# Shaping a nanobody against a bacterial HTH cro/C1-type domain-containing protein

Target sequence: MNTQPISNNIRKLRFFHGEMTQKELADKVGVTRQTIVAIESAKYAPTLLVAFRIAHAFDAPLEEVFIYNSEADAMK

Starting nanobody: QLQLVESGGGLVQAGGSLRLSCTASGSAIKMGWFRQGPGKEREFVAVITTYRGTTYYVDSVKGRFTISRDNAKNTLYLQMNSLKSEDTAVYYCAALPRGKPITLYWGKGTRVTVSS

The two are predicted to dock like this:
Amino acid sequence: MNTQPISNNIRKLRFFHGEMTQKELADKVGVTRQTIVAIESAKYAPTLLVAFRIAHAFDAPLEEVFIYNSEADAMK
Amino acid sequence: QLQLVESGGGLVQAGGSLRLSCTASGSAIKMGWFRQGPGKEREFVAVITTYRGTTYYVDSVKGRFTISRDNAKNTLYLQMNSLKSEDTAVYYCAALPRGKPITLYWGKGTRVTVSS
Repeated sequence: MNTQPISNNIRKLRFFHGEMTQKELADKVGVTRQTIVAIESAKYAPTLLVAFRIAHAFDAPLEEVFIYNSEADAMK
Repeated sequence: QLQLVESGGGLVQAGGSLRLSCTASGSAIKMGWFRQGPGKEREFVAVITTYRGTTYYVDSVKGRFTISRDNAKNTLYLQMNSLKSEDTAVYYCAALPRGKPITLYWGKGTRVTVSS
């Protein structure tokens, strides 16, 4: 069960955009592969700039890539 | 539930053309084409985004294949020109629904055979 305030569609988007690897996304965005792994697993919330760069790499609005869960956030 | 129905596959001579269609039962946000050749794993072919209509292609089909979409008909197209024997595959329409992370939707596939 995902209790993180922010979840994401990065894995599905990478698959749907040429089966892009985490390394390839990291290179496009200017972060390490480990950072993409952490973001994708929702263990680390990206900075706003990194979030927009990820959305740009997928040609998608930010809210199609990252989902805010207000219930999960409110429990904190 | 989103349903995807492909059509337009068939037998064609090398150098020839085919146009594949995929009709969606509802609004799909992102749609694309994948293919699976004999003895191979399914591979990405092309995708068109709904946000800006950006297209992406696997390198092996660039300049030969064109993905397009008719939003009024909820229909995705793949125009395949200059076909080669290595394009022989079952071609699958795929779609991502709007919103939270969920499973990709797949069509049943349409067979394309390119003969020399």

The site on the target combines helical residues (Lys12, Leu13, Phe15, Phe16, His56, Phe58, Glu63, Glu64), loop residues (Asn9, His17, Gly18, Asp59, Ala60, Pro61) and Ile67 on a strand. The starting nanobody has no reliable pose on the target.

Nothing here has been assayed: all structures and effects on binding are model predictions. Every edit is made in the binder, and numbering runs sequentially along each chain rather than by an antibody scheme.

## 1. Positions 98 and 103

Changing arginine 98 to lysine and threonine 103 to valine is predicted to be neutral for binding. The first edit keeps a positive charge, and the second trades a hydroxyl for a methyl group. Neither design docks convincingly, so there are no contacts to compare. The starting sequence remains the current lead.

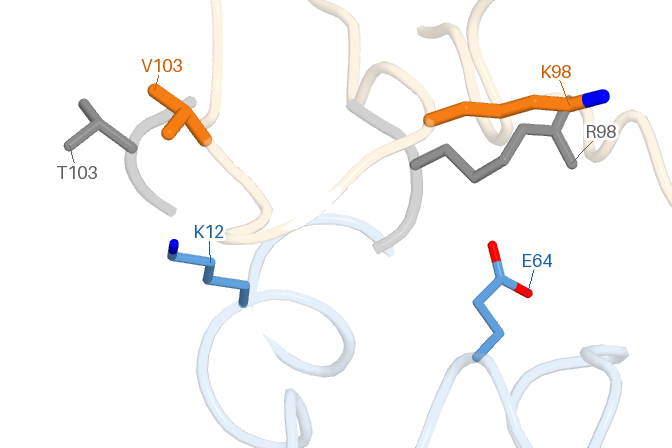
Arginine 98 to lysine and threonine 103 to valine, with old side chains in gray, new ones in orange, and target Lys12 and Glu64 in blue. Here and below, any dashes link polar atoms that lie close in one sampled model; the discussion ignores those that don't recur across predictions.

## 2. Position 101

Introduced into this binder, proline 101 to aspartate is a neutral change for predicted binding. Aspartate frees the backbone from proline's ring and adds a negative charge, but the nanobody's placement stays uncertain. The edit is dropped.

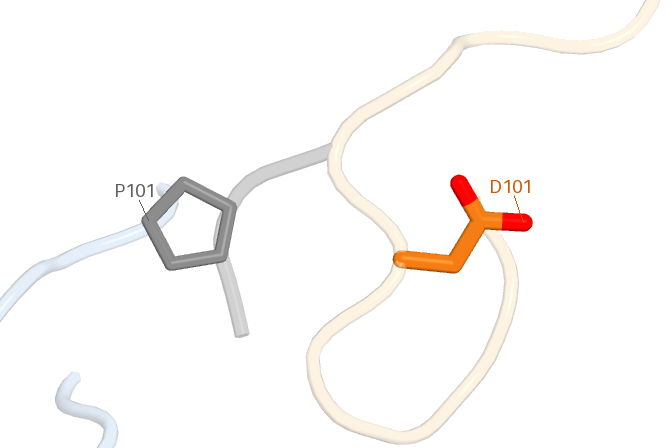
Proline 101 to aspartate, with the old binder laid onto the new pose and no target residue close enough to draw.

## 3. Positions 30 and 102

In predicted binding, the mutant with lysine 30 to glutamine and isoleucine 102 to leucine is greatly improved. A well-defined pose now appears. Gln30 lies against target Phe16 and His17 and hydrogen-bonds to His17 and the backbone of target Phe58. Leu102 rests on target Asn9 and makes a backbone hydrogen bond to target Lys12.

Glutamine's neutral amide can both donate and accept hydrogen bonds, which may suit this spot better than a charged amine, although neither edit is tested alone. This mutant becomes the current lead.

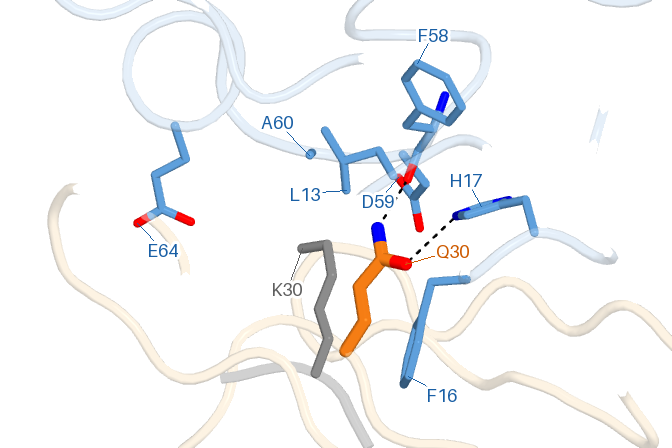
Lysine 30 to glutamine, with target residues including Phe16, His17 and Phe58.

## 4. Position 98

The arginine 98 to leucine change is predicted to hurt binding. Arg98 only grazes target Glu64, whereas leucine settles against it. Closer contact need not be favorable: a hydrocarbon offers a carboxylate neither opposite charge nor a hydrogen bond, which may be the cost in this setting. The current lead keeps arginine.

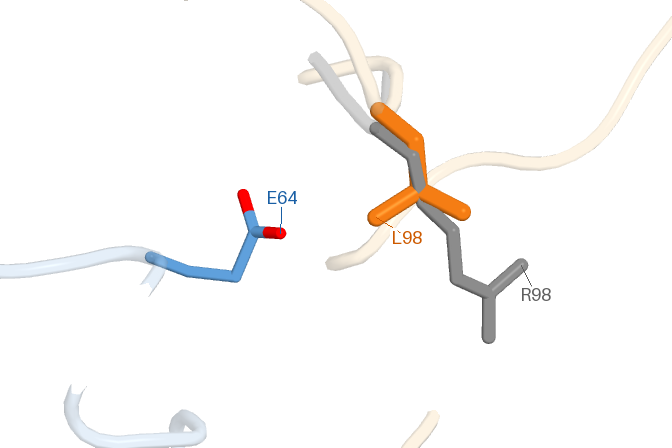
Arginine 98 to leucine beside target Glu64.

## 5. Positions 30, 96 and 98

Introduced together, glutamine 30 to leucine, leucine 96 to tyrosine and arginine 98 to asparagine are a predicted setback for binding. Leu30 still meets target Phe16 but loses the hydrogen bonds to target His17 and Phe58. Tyr96 keeps leucine's contact with Phe16 and adds packing and a hydrogen bond to the backbone of target Lys12. Asn98 finds no lasting partner, and binder Lys100 leaves target Ile67.

The lost bonds at position 30 plausibly outweigh the gain at 96, and the mutant is set aside.

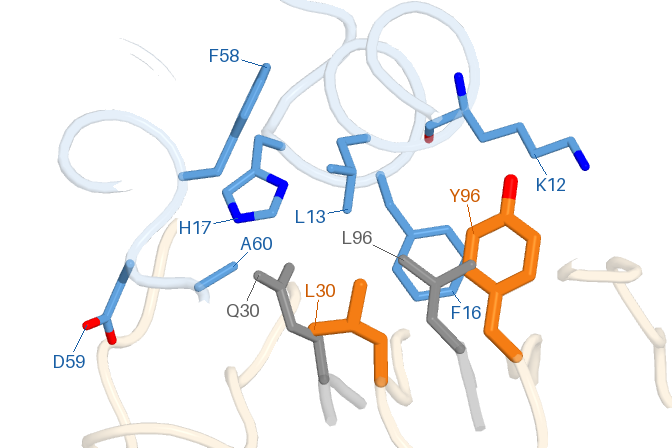
Glutamine 30 to leucine and leucine 96 to tyrosine, with target residues including Lys12, Phe16, His17 and Phe58.

## 6. Positions 32 and 103

For binding, the mutant with glycine 32 to glutamate and threonine 103 to valine is computed to be severely impaired. In the current lead, Gly32 brushes target Phe16 and Thr103 brushes target Lys12; the mutant cannot be placed reliably. A long, charged side chain may crowd the aromatic ring where glycine leaves room, though valine could contribute. Neither edit is kept.

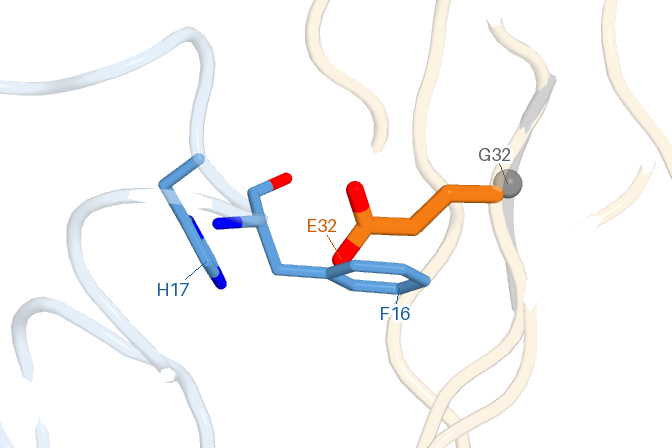
Glycine 32 to glutamate, laid onto the earlier pose beside target Phe16 and His17.

## 7. Positions 52, 56 and 96

Changing arginine 52 to tyrosine, tyrosine 56 to phenylalanine and leucine 96 to arginine is expected to hurt binding badly. In the current lead, Arg52 hydrogen-bonds to target His56 and holds target Asp59 through a salt bridge, packing and a backbone hydrogen bond. Binder Tyr56 lies on target His17, and Leu96 on target Phe16.

The mutant has no dependable pose and is discarded. Removing a charge beside an acid and adding one beside an aromatic ring are both plausible causes.

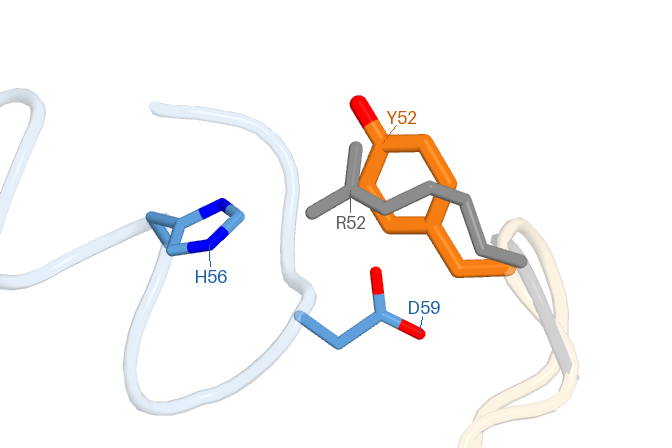
Arginine 52 to tyrosine, laid onto the earlier pose beside target His56 and Asp59.

## 8. Positions 49, 53 and 102

In this binder, threonine 49 to asparagine, glycine 53 to asparagine and leucine 102 to asparagine are a major setback for predicted binding. Before the edits, Thr49 touches and hydrogen-bonds to target Asp59, Gly53 skims the same residue, and Leu102 engages target Asn9 and Lys12. Afterward the docking is uncertain. Separate parts of the interface change at once, so the cause is unresolved. The current lead stands.

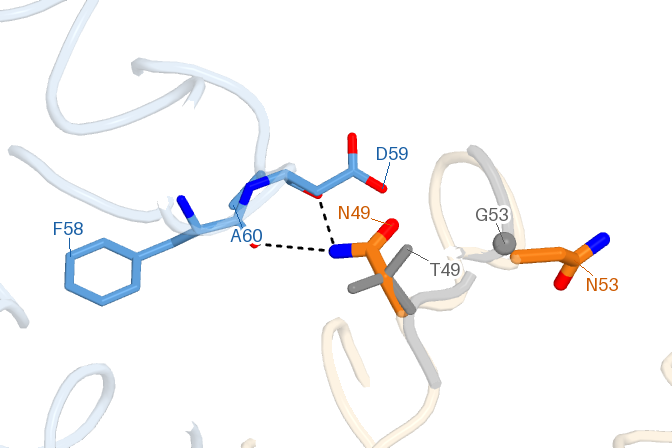
Threonine 49 to asparagine and glycine 53 to asparagine, with target Phe58, Asp59 and Ala60.

## 9. Positions 52, 94 and 98

Modelled binding is greatly impaired in the mutant with arginine 52 to glycine, alanine 94 to lysine and arginine 98 to serine. Glycine removes the side chain that pairs with target Asp59, lysine brings bulk and charge where Ala94 meets target Phe16, and serine removes a positive charge near target Glu64. Any of these could help explain why no clear pose survives. None is carried forward.

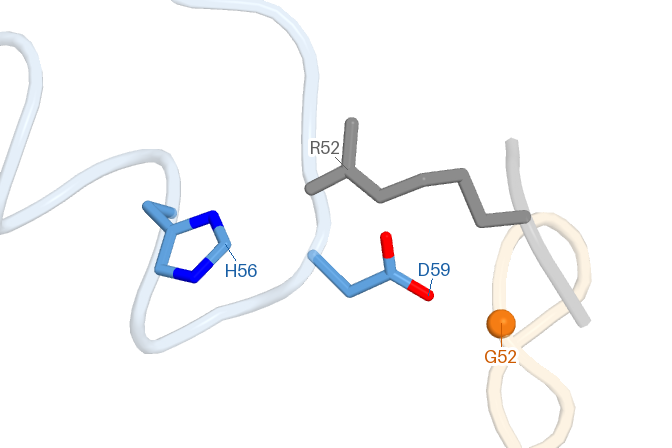
Arginine 52 to glycine, with target His56 and Asp59.

## 10. Positions 52 and 102

Changing arginine 52 to tyrosine and leucine 102 to tryptophan is predicted to hurt binding. Tyr52 keeps the packing and backbone hydrogen bond with target Asp59, but loses the salt bridge and the bond to target His56. Trp102 retains leucine's contacts and spreads onto target Lys12 and Ile67.

Elsewhere, binder Leu96 reaches target Leu13, while Tyr51 leaves target Asp59 and Ala60, and Lys100 leaves target Ile67. The added packing apparently fails to repay these losses, and the current lead is retained.

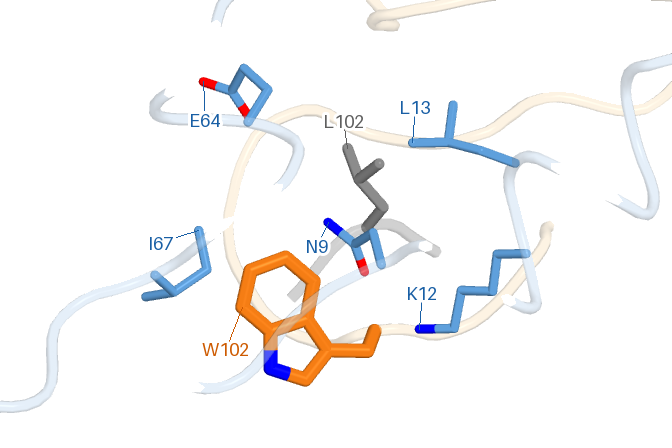
Leucine 102 to tryptophan, with target Asn9, Lys12, Leu13, Glu64 and Ile67.

## 11. Position 54

Introduced into this binder, threonine 54 to serine is a predicted improvement for binding. Serine lacks threonine's methyl group but keeps its hydroxyl, along with the packing and the side-chain and backbone hydrogen bonds to target Asp59. Binder Leu102 gains a backbone hydrogen bond to target Asn9.

The local contacts do not explain the gain; perhaps the smaller residue lets the binder settle differently. This mutant becomes the current lead.

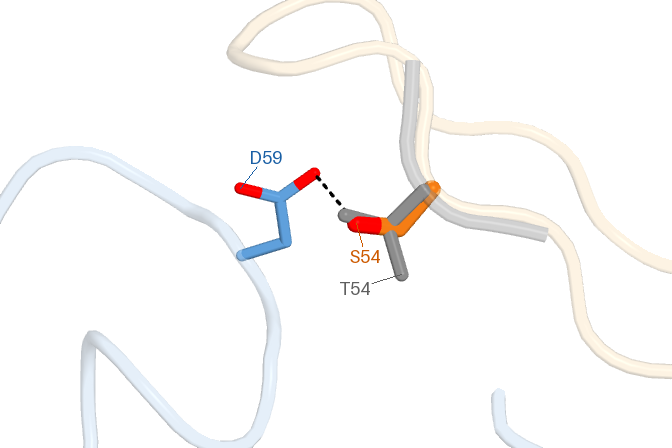
Threonine 54 to serine beside target Asp59.

## 12. Positions 49 and 94

In computed binding, the mutant with threonine 49 to asparagine and alanine 94 to leucine is severely impaired. The edits replace a compact hydrogen-bonding partner of target Asp59 and enlarge the side chain against target Phe16, and the pose becomes unreliable. Both positions may have little spare room, but their effects are not separated. The edits are dropped.

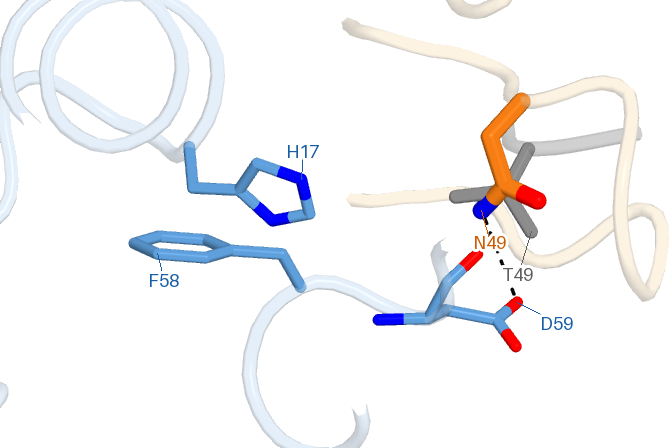
Threonine 49 to asparagine, with target His17, Phe58 and Asp59.

## 13. Positions 29, 98 and 99

Changing isoleucine 29 to alanine, arginine 98 to leucine and glycine 99 to glutamate is predicted to help binding. Ala29 preserves isoleucine's contact with target Glu64. Arg98 forms a salt bridge with that acid in the current lead, whereas Leu98 hardly reaches it. Gly99 skims target Asn9, while Glu99 has no stable partner. Binder Gln30 gains a hydrogen bond to target Glu64 and gives up packing against target His17.

A smaller residue at 29 may let Gln30 approach the acid. Leucine 98 alone is unfavorable in mutant 4, so its companions or the altered setting probably account for the difference. All three edits enter the current lead.

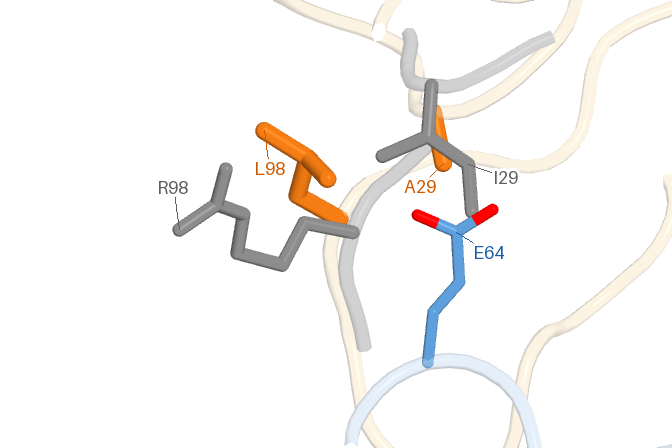
Isoleucine 29 to alanine and arginine 98 to leucine beside target Glu64.

## 14. Positions 100, 101 and 103

Introduced together, lysine 100 to glycine, proline 101 to glutamate and threonine 103 to glutamine are a setback for modelled binding. Lys100 lies against target Ile67, whereas glycine only grazes Ile67 and target Asn9. Positions 101 and 103 remain marginal to the interface. Binder Ala29 and Gln30 both lose target Glu64, although Gln30 regains its packing on target His17. A more flexible loop may disturb neighboring contacts. The mutant is set aside.

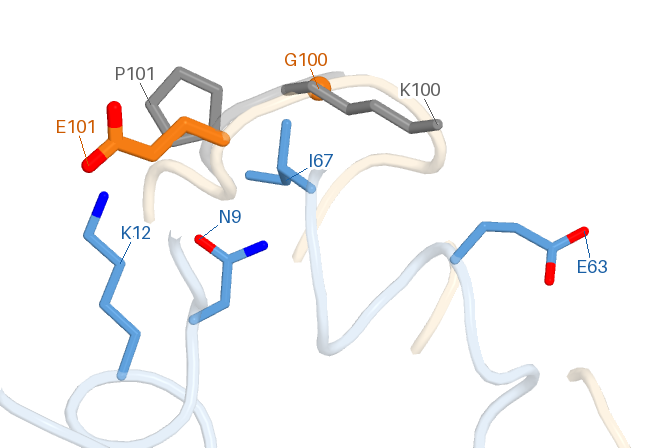
Lysine 100 to glycine and proline 101 to glutamate, with target Asn9, Lys12, Glu63 and Ile67.

## 15. Position 94

For binding, the alanine 94 to tyrosine mutant is predicted to be greatly impaired. Alanine's methyl group sits against target Phe16, and with tyrosine no convincing pose remains. Because this edit comes alone, it points directly to position 94, probably through crowding. The lysine and leucine mutants there fit the same reading. Alanine stays.

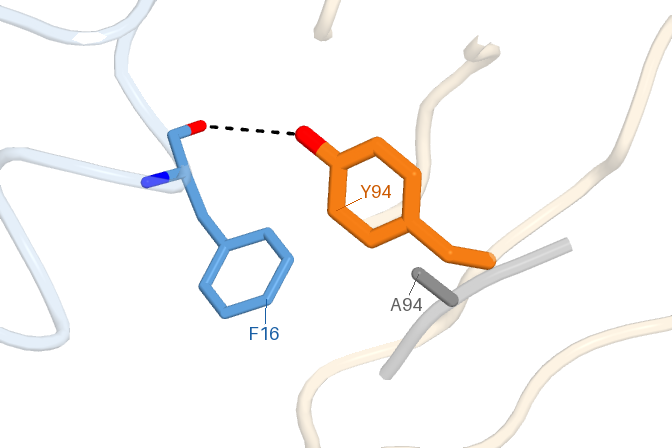
Alanine 94 to tyrosine beside target Phe16.

## 16. Positions 97 and 101

Changing proline 97 to lysine and proline 101 to glutamate is expected to help binding. Position 97 has no persistent target contact before or after, and position 101 still only brushes target Asn9, Lys12 and Ile67. Binder Leu98 now rests on target Glu64, while Lys100 leaves target Ile67.

These contacts do not readily explain the gain, though removing the prolines may let the loop relax. Glu101 also occurs in the unfavorable mutant 14, so it cannot be credited alone. Both edits pass into the current lead.

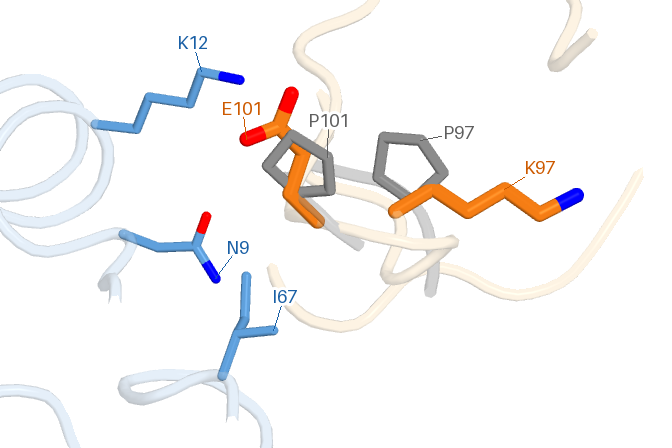
Proline 97 to lysine and proline 101 to glutamate, with target Asn9, Lys12 and Ile67.

## 17. Positions 30 and 96

In this binder, glutamine 30 to tyrosine and leucine 96 to phenylalanine are a large predicted setback for binding. Tyr30 keeps target Phe16 and the hydrogen bond to target Glu64, and reaches target Leu13 and Ala60, but forfeits the bonds to target His17 and Phe58. Phe96 adds target Lys12 to its Phe16 contact.

Binder Tyr56 gains target Gly18, yet Ala29 and Leu98 lose target Glu64, and Phe44 loses target Phe16. The larger rings seem to add surface at the expense of fit. Neither is kept.

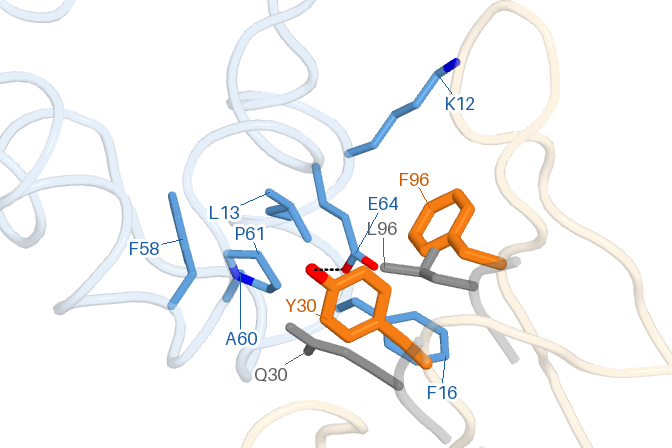
Glutamine 30 to tyrosine and leucine 96 to phenylalanine, with target residues including Lys12, Leu13, Phe16 and Glu64.

## 18. Positions 52, 94 and 95

Predicted binding is severely impaired in the mutant with arginine 52 to histidine, alanine 94 to methionine and alanine 95 to tyrosine. His52 touches and hydrogen-bonds to target Asp59 but lacks arginine's salt bridge and its bond to target His56. Met94 reaches target Phe15 as well as Phe16, while binder Phe44 loses Phe16. Position 95 stays at the fringe of that ring. Lost charge pairing and crowding are both plausible causes, and the current lead stands.

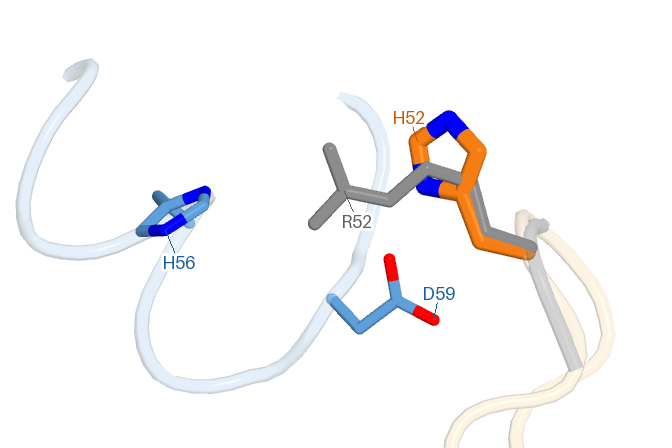
Arginine 52 to histidine, with target His56 and Asp59.

## The resulting design and what the target favors

The best design overall is mutant 16: QLQLVESGGGLVQAGGSLRLSCTASGSAAQMGWFRQGPGKEREFVAVITTYRGSTYYVDSVKGRFTISRDNAKNTLYLQMNSLKSEDTAVYYCAALKLEKELTLYWGKGTRVTVSS

It combines Ala29, Gln30, Ser54, Lys97, Leu98, Glu99, Glu101 and Leu102. Its interface is confidently modelled, and it is predicted to bind far better than the starting nanobody.

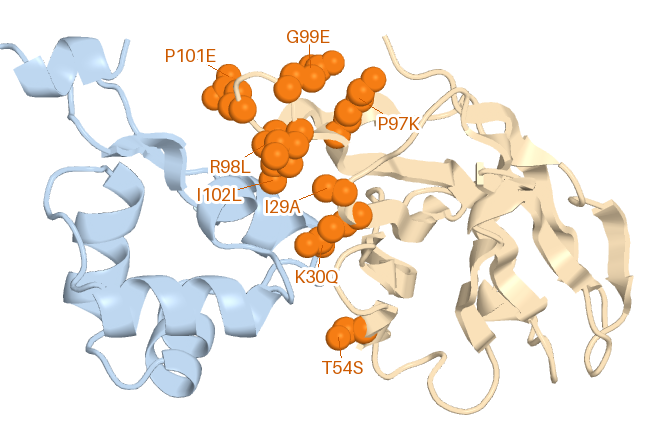
The final complex, with the target in pale blue, the binder in pale orange and side chains that differ from the start as orange spheres.

The predictions favor a hydrophobic cradle for target Phe15 and Phe16. Binder Phe34, Phe44, Val47, Ala94, Leu96 and Leu104 surround Phe16, while Phe34, Leu104 and Trp106 cover Phe15. Small residues appear to leave the necessary room: alanine at 94 and, less certainly, glycine at 32.

At target Asp59, they favor compact hydroxyl-bearing residues, binder Thr49 and Ser54, with Arg52 supplying the opposite charge and Tyr51 lying alongside. Glutamine at 30 links the aromatic and acidic regions, touching target Phe16 while hydrogen-bonding to target His17, Phe58 and Glu64. Leucine at 102 holds the edge near target Asn9 and Lys12 through packing and backbone hydrogen bonds.

The predictions disfavor bulk at 94, new charges beside target Phe16, and replacement of binder Gln30, Thr49 or Arg52, although most of this evidence comes from combined edits. Larger aromatic residues at 30, 96 or 102 add contacts, but only in mutants with poorer predicted binding. Binder positions 97 to 101 allow more variation, with effects that seem to depend on their neighbors.